The binder covered a surface of the AP complex sigma subunit where a largely hydrophobic helical patch lies beside a stretch of β-strand bearing basic side chains. The starting design, a 67-residue minibinder, met this surface with two helices. Nothing described here was measured: every structure and every effect on binding is a computational prediction.

Target sequence: MIYFLLLANKQGKIRLSKWYQNFTKKQKTKLQKEVVSLCLSRSQRSCNFIEWNDYKIIYRRYASLYFMICCDTEDNELIGLEIIHHFVEILDKYFGSVCELDIIFNFQKAYNVLDEVIIDGKLQDSSKKSILRSVGTQDFLILNAPETGTLNL

Starting binder sequence: SELKKALKEQLDRMENQLDAIDDVLEEYEEDEKADEELKKRLIEFRKEIKKEYEIFKKFYEELKKQN

Here is the predicted structure of the unmutated complex.
């Protein structure tokens, strides 16, 4: 079970956060600070997995961004890495060499992509094409159009 | 509540985004070589997000009153 995902820059500033469990605002603030601090303090030679407070934290740096997933200790850490890899691949398809400013200017698209990769705290086996289509306006129009054909082009 | 929960989540995302833009703008104020065109784009984008935020916040507060 994935509890949350964080995206931060090298200074530890949060750029994207998604929560799959009910946390209070106070809990979210504390977890963000602690998890980001743990991941940023690690040497480049350290394992990308941290066991902390009955959680498993999977993290990876991509360009100037840190991707962090917090999940159950029983979960396979390779699933967390696959999620990060898949998320980065889709973002690169959208933005071409995704950077911090791309996330800042396009935060809603970044969240939409994430919501297609992870549903109810579980990895979704979705193709890059299917996820890109779902976020695109065409798939939005199809999904929101009545079957009676009121959407005329 | 599914609508109320979704609106609250979207409001939280917009708040975090406004904070992220402010962080970058603060960094650009300290850097005399900062790209002025990019700084202007960030300021304009911040205005757009703030405008949408106030609309969603108003709807969220109205929804809370219907309880």
């Amino acid at each position: 079970m994935i509890y949350f995902l964080l995206l931060a820059n090298k200074q530890g500033k949060i750029r994207l956060s998604k929560w799959y469990q009910n946390f209070t605002k106070k809990q979210k603030t504390k977890l963000q600070k602690e998890v980001v601090s743990l991941c940023l303090s690690r040497s480049q030679r350290s394992c990308n997995f941290i066991e902390w407070n009955d959680y498993k934290i999977i993290y990876r740096r991509y360009a100037s961004l840190y991707f962090m997933i917090c999940c159950d200790t029983e979960d396979n850490e390779l699933i967390g890495l696959e999620i990060i890899h898949h998320f980065v691949e889709i973002l690169d398809k959208y933005f071409g060499s995704v950077c911090e400013l791309d996330i800042i200017f396009n935060f809603q698209k970044a969240y939409n992509v994430l919501d297609e990769v992870i549903i109810d705290g579980k990895l979704q086996d979705s193709s890059k094409k299917s996820i890109l289509r779902s976020v695109g306006t065409q798939d939005f129009l199809i999904l929101n159009a009545p079957e009676t054909g009121t959407l005329n082009l | 509540s599914e609508l109320k929960k979704a609106l609250k989540e979207q409001l939280d995302r917009m708040e975090n985004q406004l904070d992220a833009i402010d962080d970058v703008l603060e960094e650009y104020e300290e850097d005399e070589k900062a790209d002025e065109e990019l700084k202007k784009r960030l300021i304009e984008f911040r205005k757009e997000i703030k405008k949408e935020y106030e609309i969603f916040k108003k709807f969220y507060e109205e929804l809370k009153k219907q309880n």

Binder helix 1 made many polar contacts, including salt bridges from Glu9 and Asp23 to the target's Lys18 and Arg15, respectively. Helix 2 lay against the target's Leu101, Phe105 and Phe107. Each variant was made from, and compared with, the current lead, which at first was the starting design.

## Variant 1: A20G and F45K

Combining A20G with F45K was predicted to weaken binding. Ala20, in helix 1, had rested against the target's Arg15, and Phe45, in helix 2, against its Phe105 and Phe107. The variant could not be placed reliably, so its contacts were unknown. Glycine tends to destabilize helices, and lysine brings a charge to an aromatic patch; either could have contributed. Neither mutation was kept.

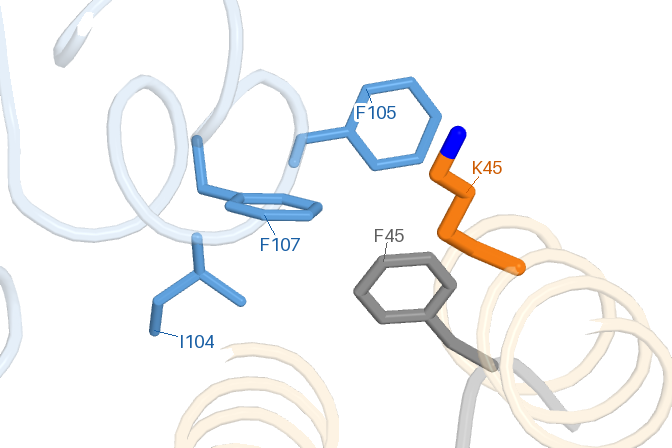
F45K near the target's Ile104, Phe105 and Phe107, with the old side chain in gray, the new one in orange and target residues in blue. Only one of the repeated predictions is pictured each time, with dashes for its possible hydrogen bonds; the description keeps to bonds found in a majority of the models.

## Variant 2: R41L and F45L

The helix 2 pair R41L and F45L gave a predicted loss and was dropped. Both original residues had leaned on the target's Phe105, with Phe45 also reaching Phe107. No dependable binding arrangement emerged for the variant. Leucine is hydrophobic but has neither arginine's reach nor phenylalanine's flat face, which suggested that shape mattered in at least one of these positions.

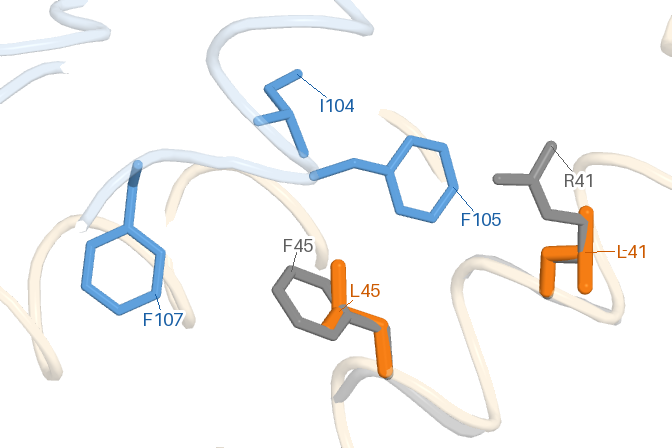
R41L and F45L, laid onto the earlier design's pose, beside the target's Ile104, Phe105 and Phe107.

## Variant 3: R13A and R41D

With R13A and R41D, predicted affinity fell. Arg13, in helix 1, had lain against the target's Tyr111 and formed a salt bridge with its Asp115, while sitting close to the like charge of its Lys18. The variant's position on the target was uncertain. Alanine offers little surface to a tyrosine, and a short, charged aspartate seemed a poor substitute for Arg41 against the target's Phe105. The two effects could not be separated, and the starting design remained the current lead.

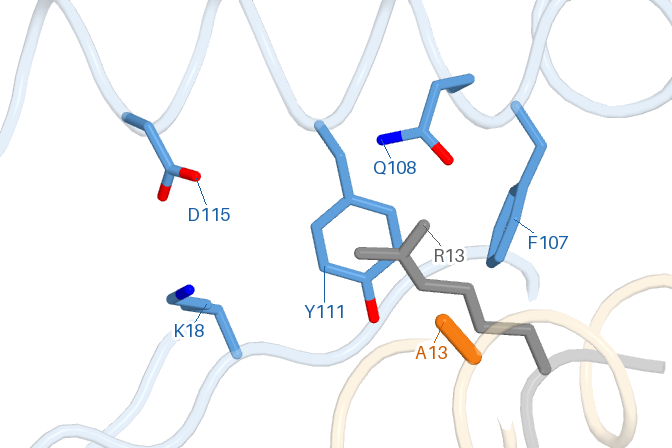
R13A among the target's Lys18, Phe107, Gln108, Tyr111 and Asp115.

## Variant 4: R13H and I49V

R13H together with I49V was predicted to strengthen binding. His13 kept the contact with the target's Tyr111, while both the salt bridge to its Asp115 and the close approach to its Lys18 disappeared. In helix 2, Val49 touched the target's Phe107 as isoleucine had, and the binder's Met14 now met that ring too. A mostly neutral histidine may have relieved repulsion while preserving packing, although the credit could not be assigned to either mutation. This variant became the current lead.

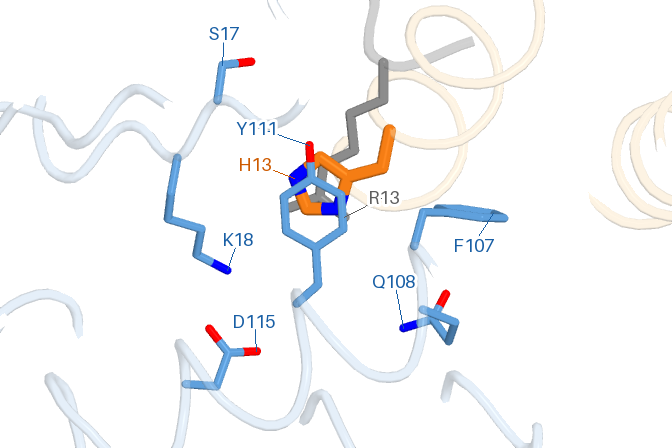
R13H with the target's Lys18, Tyr111 and Asp115 among the surrounding residues.

## Variant 5: E2M and L7W

Introducing E2M and L7W left predicted affinity essentially unchanged. Both positions lie early in helix 1, and neither made a lasting contact with the target before or after mutation. The added hydrophobic surface apparently found no partner, and the pair was not retained.

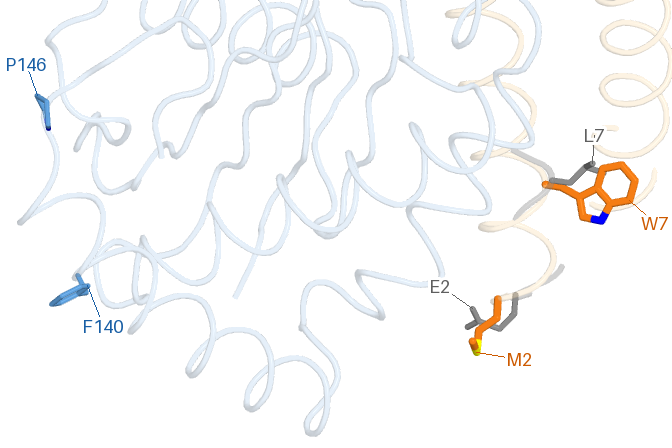
E2M and L7W, shown with the target's Phe140 and Pro146.

## Variant 6: H13D and L38Y

H13D with L38Y produced a large predicted loss. His13 had been in contact with the target's Tyr111, and Leu38, in helix 2, with its Leu101 and Phe105. The modelling did not settle on a trustworthy complex. Aspartate lacks a ring to set against tyrosine, and a bulky, hydroxyl-bearing tyrosine may not have fitted the leucine's space. Both were discarded, their separate costs unknown.

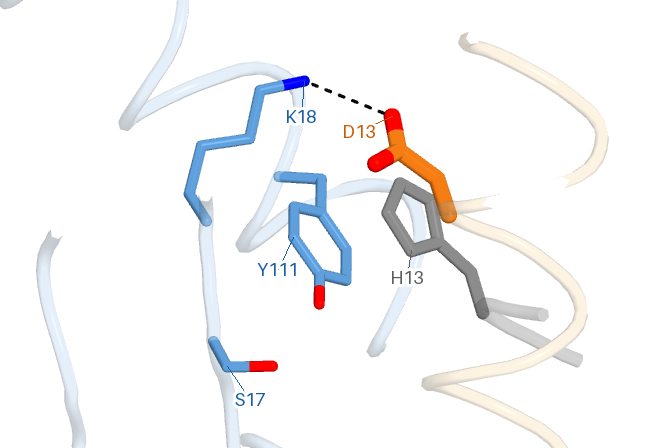
H13D near the target's Ser17, Lys18 and Tyr111.

## Variant 7: L38K

On its own, L38K was predicted to be very harmful. The leucine had sat against the target's Leu101 and Phe105, whereas the lysine variant had no well-defined placement. The likely explanation was the cost of bringing a charged amino group onto a nonpolar patch. The current lead kept Leu38.

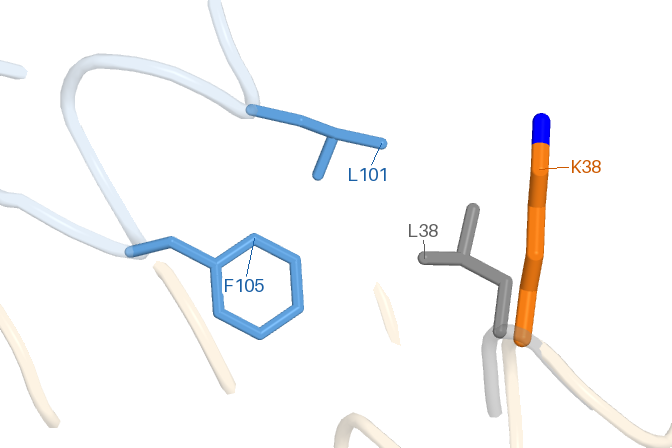
L38K beside the target's Leu101 and Phe105.

## Variant 8: L42V

Predicted affinity fell with L42V, in helix 2. Valine still touched the target's Phe105, but the binder shifted. Its Leu38 lost contact with the target's Leu101 and Phe105, and its Gln17 no longer packed against the target's Ile104. New contacts from the binder's His13 and Ala20, to Phe107 and Ile104 respectively, evidently did not compensate. Leucine's extra length may have helped seat the neighbouring residues, and it was retained.

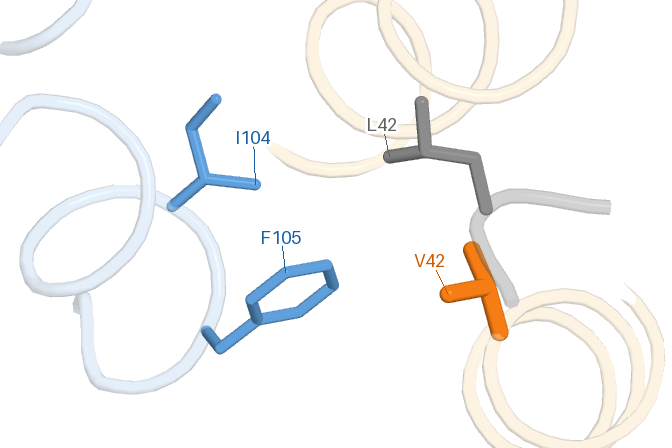
L42V next to the target's Ile104 and Phe105.

## Variant 9: L3F

L3F, near the start of helix 1, was predicted to be harmless but brought no clear gain. Leucine had had no consistent partner, whereas phenylalanine reached the target's Leu132. This hydrophobic contact, away from the main patch, seemed to add little, and the mutation was not adopted.

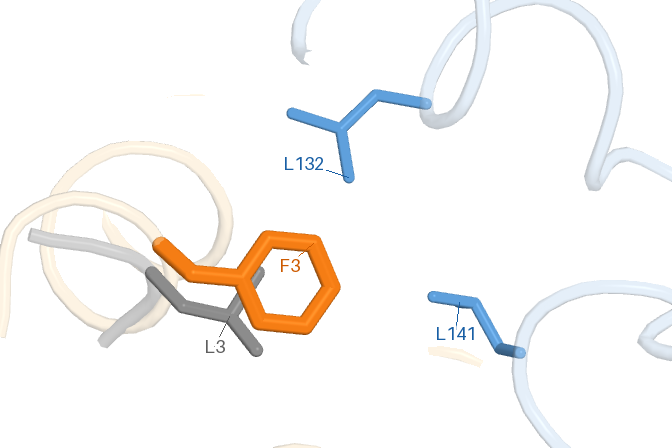
L3F with the target's Leu132 and Leu141, the old binder laid onto the new pose.

## Variant 10: D23N and R41Q

Together, D23N and R41Q were predicted to weaken binding greatly. Asp23, in helix 1, had paired with the target's Arg15, and Arg41 had lain along its Phe105. How the variant would sit remained unresolved. Asparagine cannot form a salt bridge, and glutamine is shorter than arginine and lacks its charged, planar end. Either change could explain the result, and neither was carried forward.

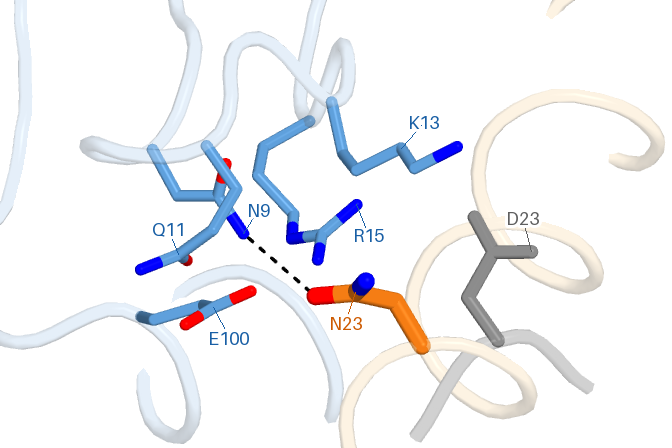
D23N near the target's Asn9, Gln11, Lys13, Arg15 and Glu100.

## Variant 11: Q10R and L42S

A large predicted loss followed from Q10R with L42S. Gln10, in helix 1, had hydrogen-bonded to the target's Gln108, and Leu42 had covered part of its Phe105. No credible complex was obtained. A small, polar serine would probably leave that ring poorly covered, while arginine changes both length and charge at position 10. The pair was set aside.

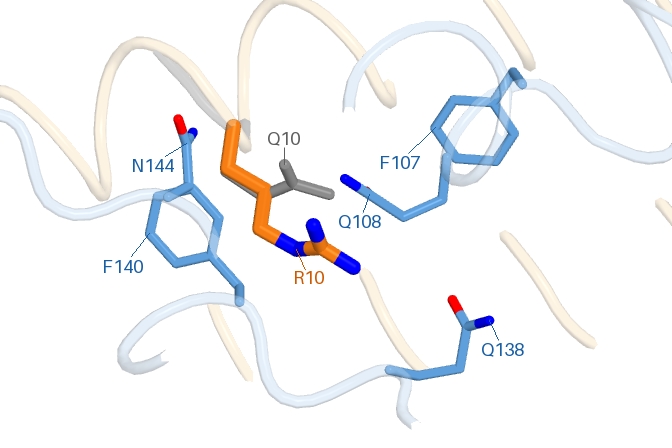
Q10R, laid onto the earlier design's pose, near the target's Phe107, Gln108 and Phe140.

## Variant 12: Q10R

Q10R alone was predicted to be harmful, though less so than in combination with L42S. Arginine touched the target's Gln108 without hydrogen-bonding to it, and the binder moved. Its Ala20 gained contact with the target's Ile104, but its Gln17 stopped packing there, its Met14 left the target's Phe107, and its Asn16 lost a hydrogen bond to the target's Ser17. The longer side chain may have displaced helix 1, and Gln10 was kept. The milder outcome implied that L42S had added to the previous loss.

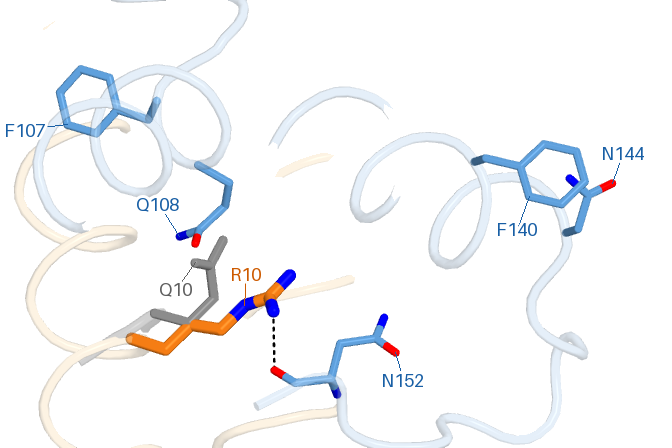
Q10R with the target's Phe107, Gln108, Phe140, Asn144 and Asn152.

## Variant 13: D12E and N16V

The helix 1 mutations D12E and N16V gave a predicted gain. Asp12 had lacked a stable partner, but the longer Glu12 formed a salt bridge with the target's Lys28. Val16 gave up the hydrogen bond to the target's Ser17 and only grazed its Ile14 to Ser17 segment and Tyr111. The binder's unchanged Glu15 also acquired a salt bridge, to the target's Lys25. Better charge pairing was a plausible cause, although neither mutation was tested alone. Both entered the current lead.

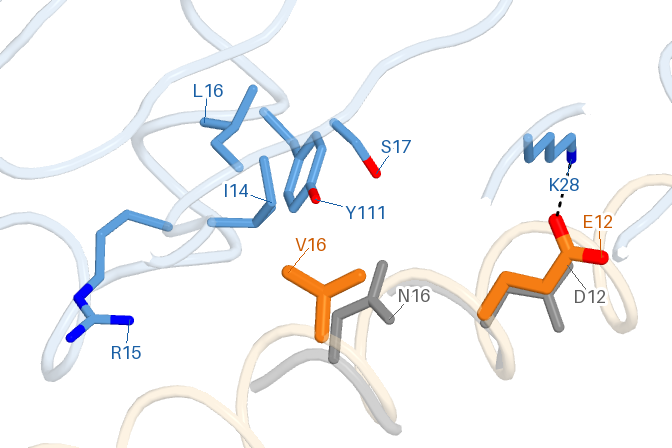
D12E and N16V with the target's Ile14, Arg15, Leu16, Ser17, Lys28 and Tyr111.

## Variant 14: F45V

F45V was predicted to weaken binding. Valine preserved the contact with the target's Phe105, and the binder's Ile21 gained one with the target's Ile104, so the contacts alone did not explain the loss. A small, branched side chain presumably covered the aromatic patch less fully than a ring. Phe45 stayed.

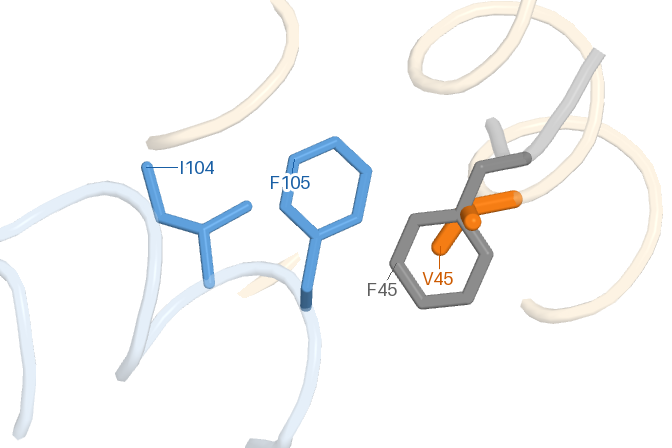
F45V beside the target's Ile104 and Phe105.

## Variant 15: Q17N

With Q17N, in helix 1, predicted affinity rose sharply. Like glutamine, asparagine hydrogen-bonded to the backbone of the target's Ile104 and lay against its Phe107. The unchanged partners offered no explanation for so large an effect. An amide shorter by one methylene might make the same bond with better geometry or less loss of flexibility. The variant became the current lead.

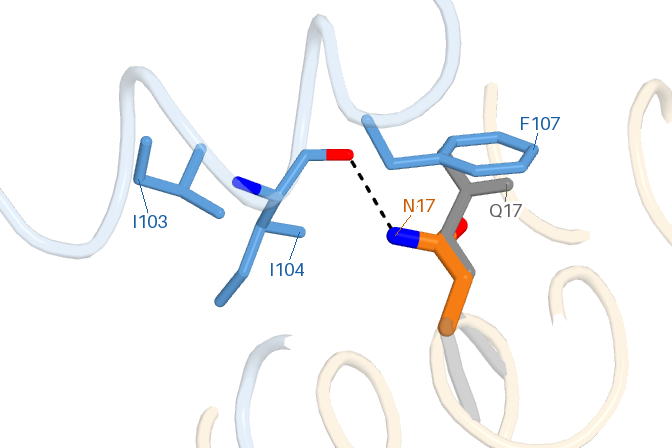
Q17N near the target's Ile103, Ile104 and Phe107.

## Variant 16: D35S and E52M

D35S and E52M were predicted to be neutral as a pair. Position 35, in the binder's loop, and position 52, in helix 2, had no persistent target contact with either the old or the new residues. Removing these charges seemed to matter little, and the current lead stood.

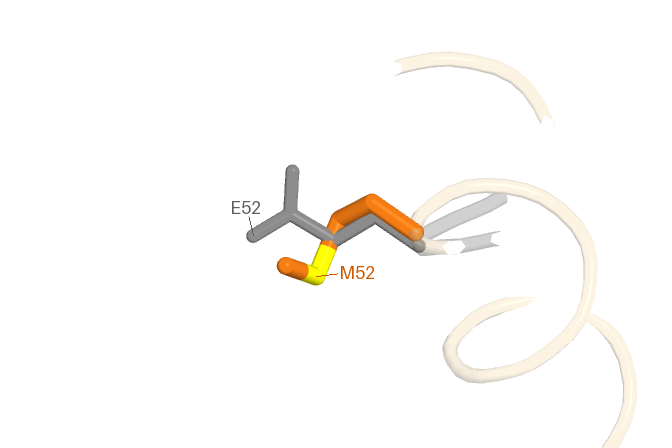
E52M, with no target residue close enough to be drawn.

## Variant 17: E27S

Predicted binding was about the same after E27S, late in helix 1. Glutamate had only brushed Gln11, in a target loop, and serine had no regular partner. That marginal contact appeared dispensable, but the mutation offered no advantage and was not kept.

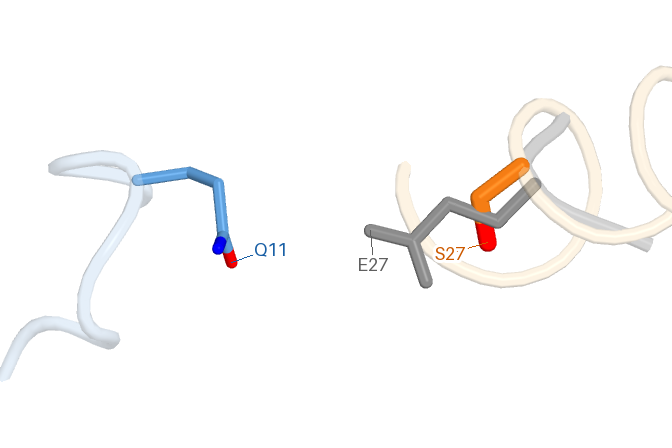
E27S and the target's Gln11.

## Variant 18: Q10E

Q10E made no appreciable difference to predicted affinity. Glutamate preserved the hydrogen bond to the target's Gln108. Set beside Q10R, this suggested that the position suited a side chain of glutamine's size able to accept a hydrogen bond, whether charged or not. The current lead retained Gln10.

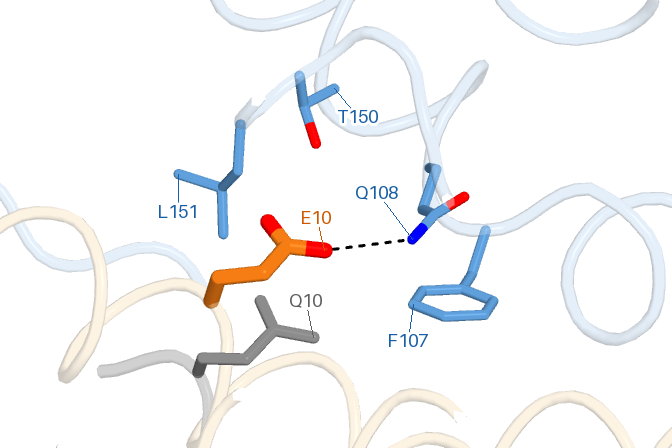
Q10E with the target's Phe107, Gln108, Thr150 and Leu151.

## Variant 19: L38I and F45H

The combination of L38I and F45H was predicted to be harmless, with no clear gain. Ile38 kept the contact with the target's Leu101 but lost that with its Phe105. His45 still met the target's Phe105 and Phe107, and also touched its Ile104 and hydrogen-bonded to that residue's backbone. A polar ring could apparently stand in for phenylalanine, though opposing effects of the two mutations may have cancelled. Neither was adopted.

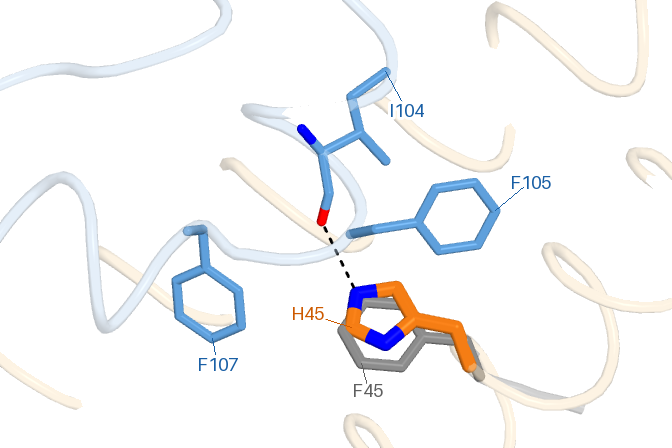
F45H against the target's Ile104, Phe105 and Phe107.

## The final design and the target's preferences

The best design overall was variant 15, carrying D12E, R13H, N16V, Q17N and I49V. It had a confidently modelled interface and a large predicted gain over the starting design.

Final binder sequence: SELKKALKEQLEHMEVNLDAIDDVLEEYEEDEKADEELKKRLIEFRKEVKKEYEIFKKFYEELKKQN

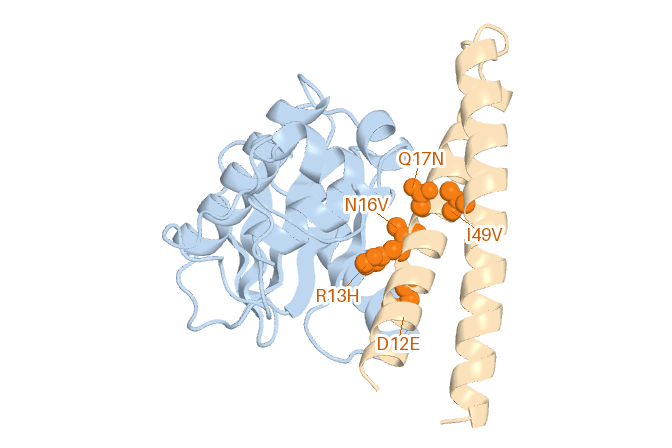
The final complex, with the target in pale blue, the binder in pale orange and side chains that differ from the start as orange spheres.

The predictions favored close coverage of the target's Leu101, Ile104, Phe105 and Phe107. On binder helix 2, that meant an aliphatic residue at 38, leucine at 42 and a ring at 45, with Val49 and helix 1's Met14 also meeting Phe107. Arg41 seemed worth preserving, although it was only ever replaced alongside another mutation.

On helix 1, the clearest preference was for asparagine at 17, bonded to the target's Ile104 backbone. The models also favored glutamine or glutamate at 10, facing the target's Gln108, and designs with histidine at 13, against its Tyr111. Acidic binder residues at 9, 12, 15 and 23 paired with the target's Lys18, Lys28, Lys25 and Arg15, respectively, though no single bridge was tested in isolation.

The predictions argued against lysine at binder position 38, arginine at 10, and shrinking 42 or 45 to valine or 42 to serine. Changes at the peripheral positions 2, 3, 7, 27, 35 and 52 brought no predicted benefit.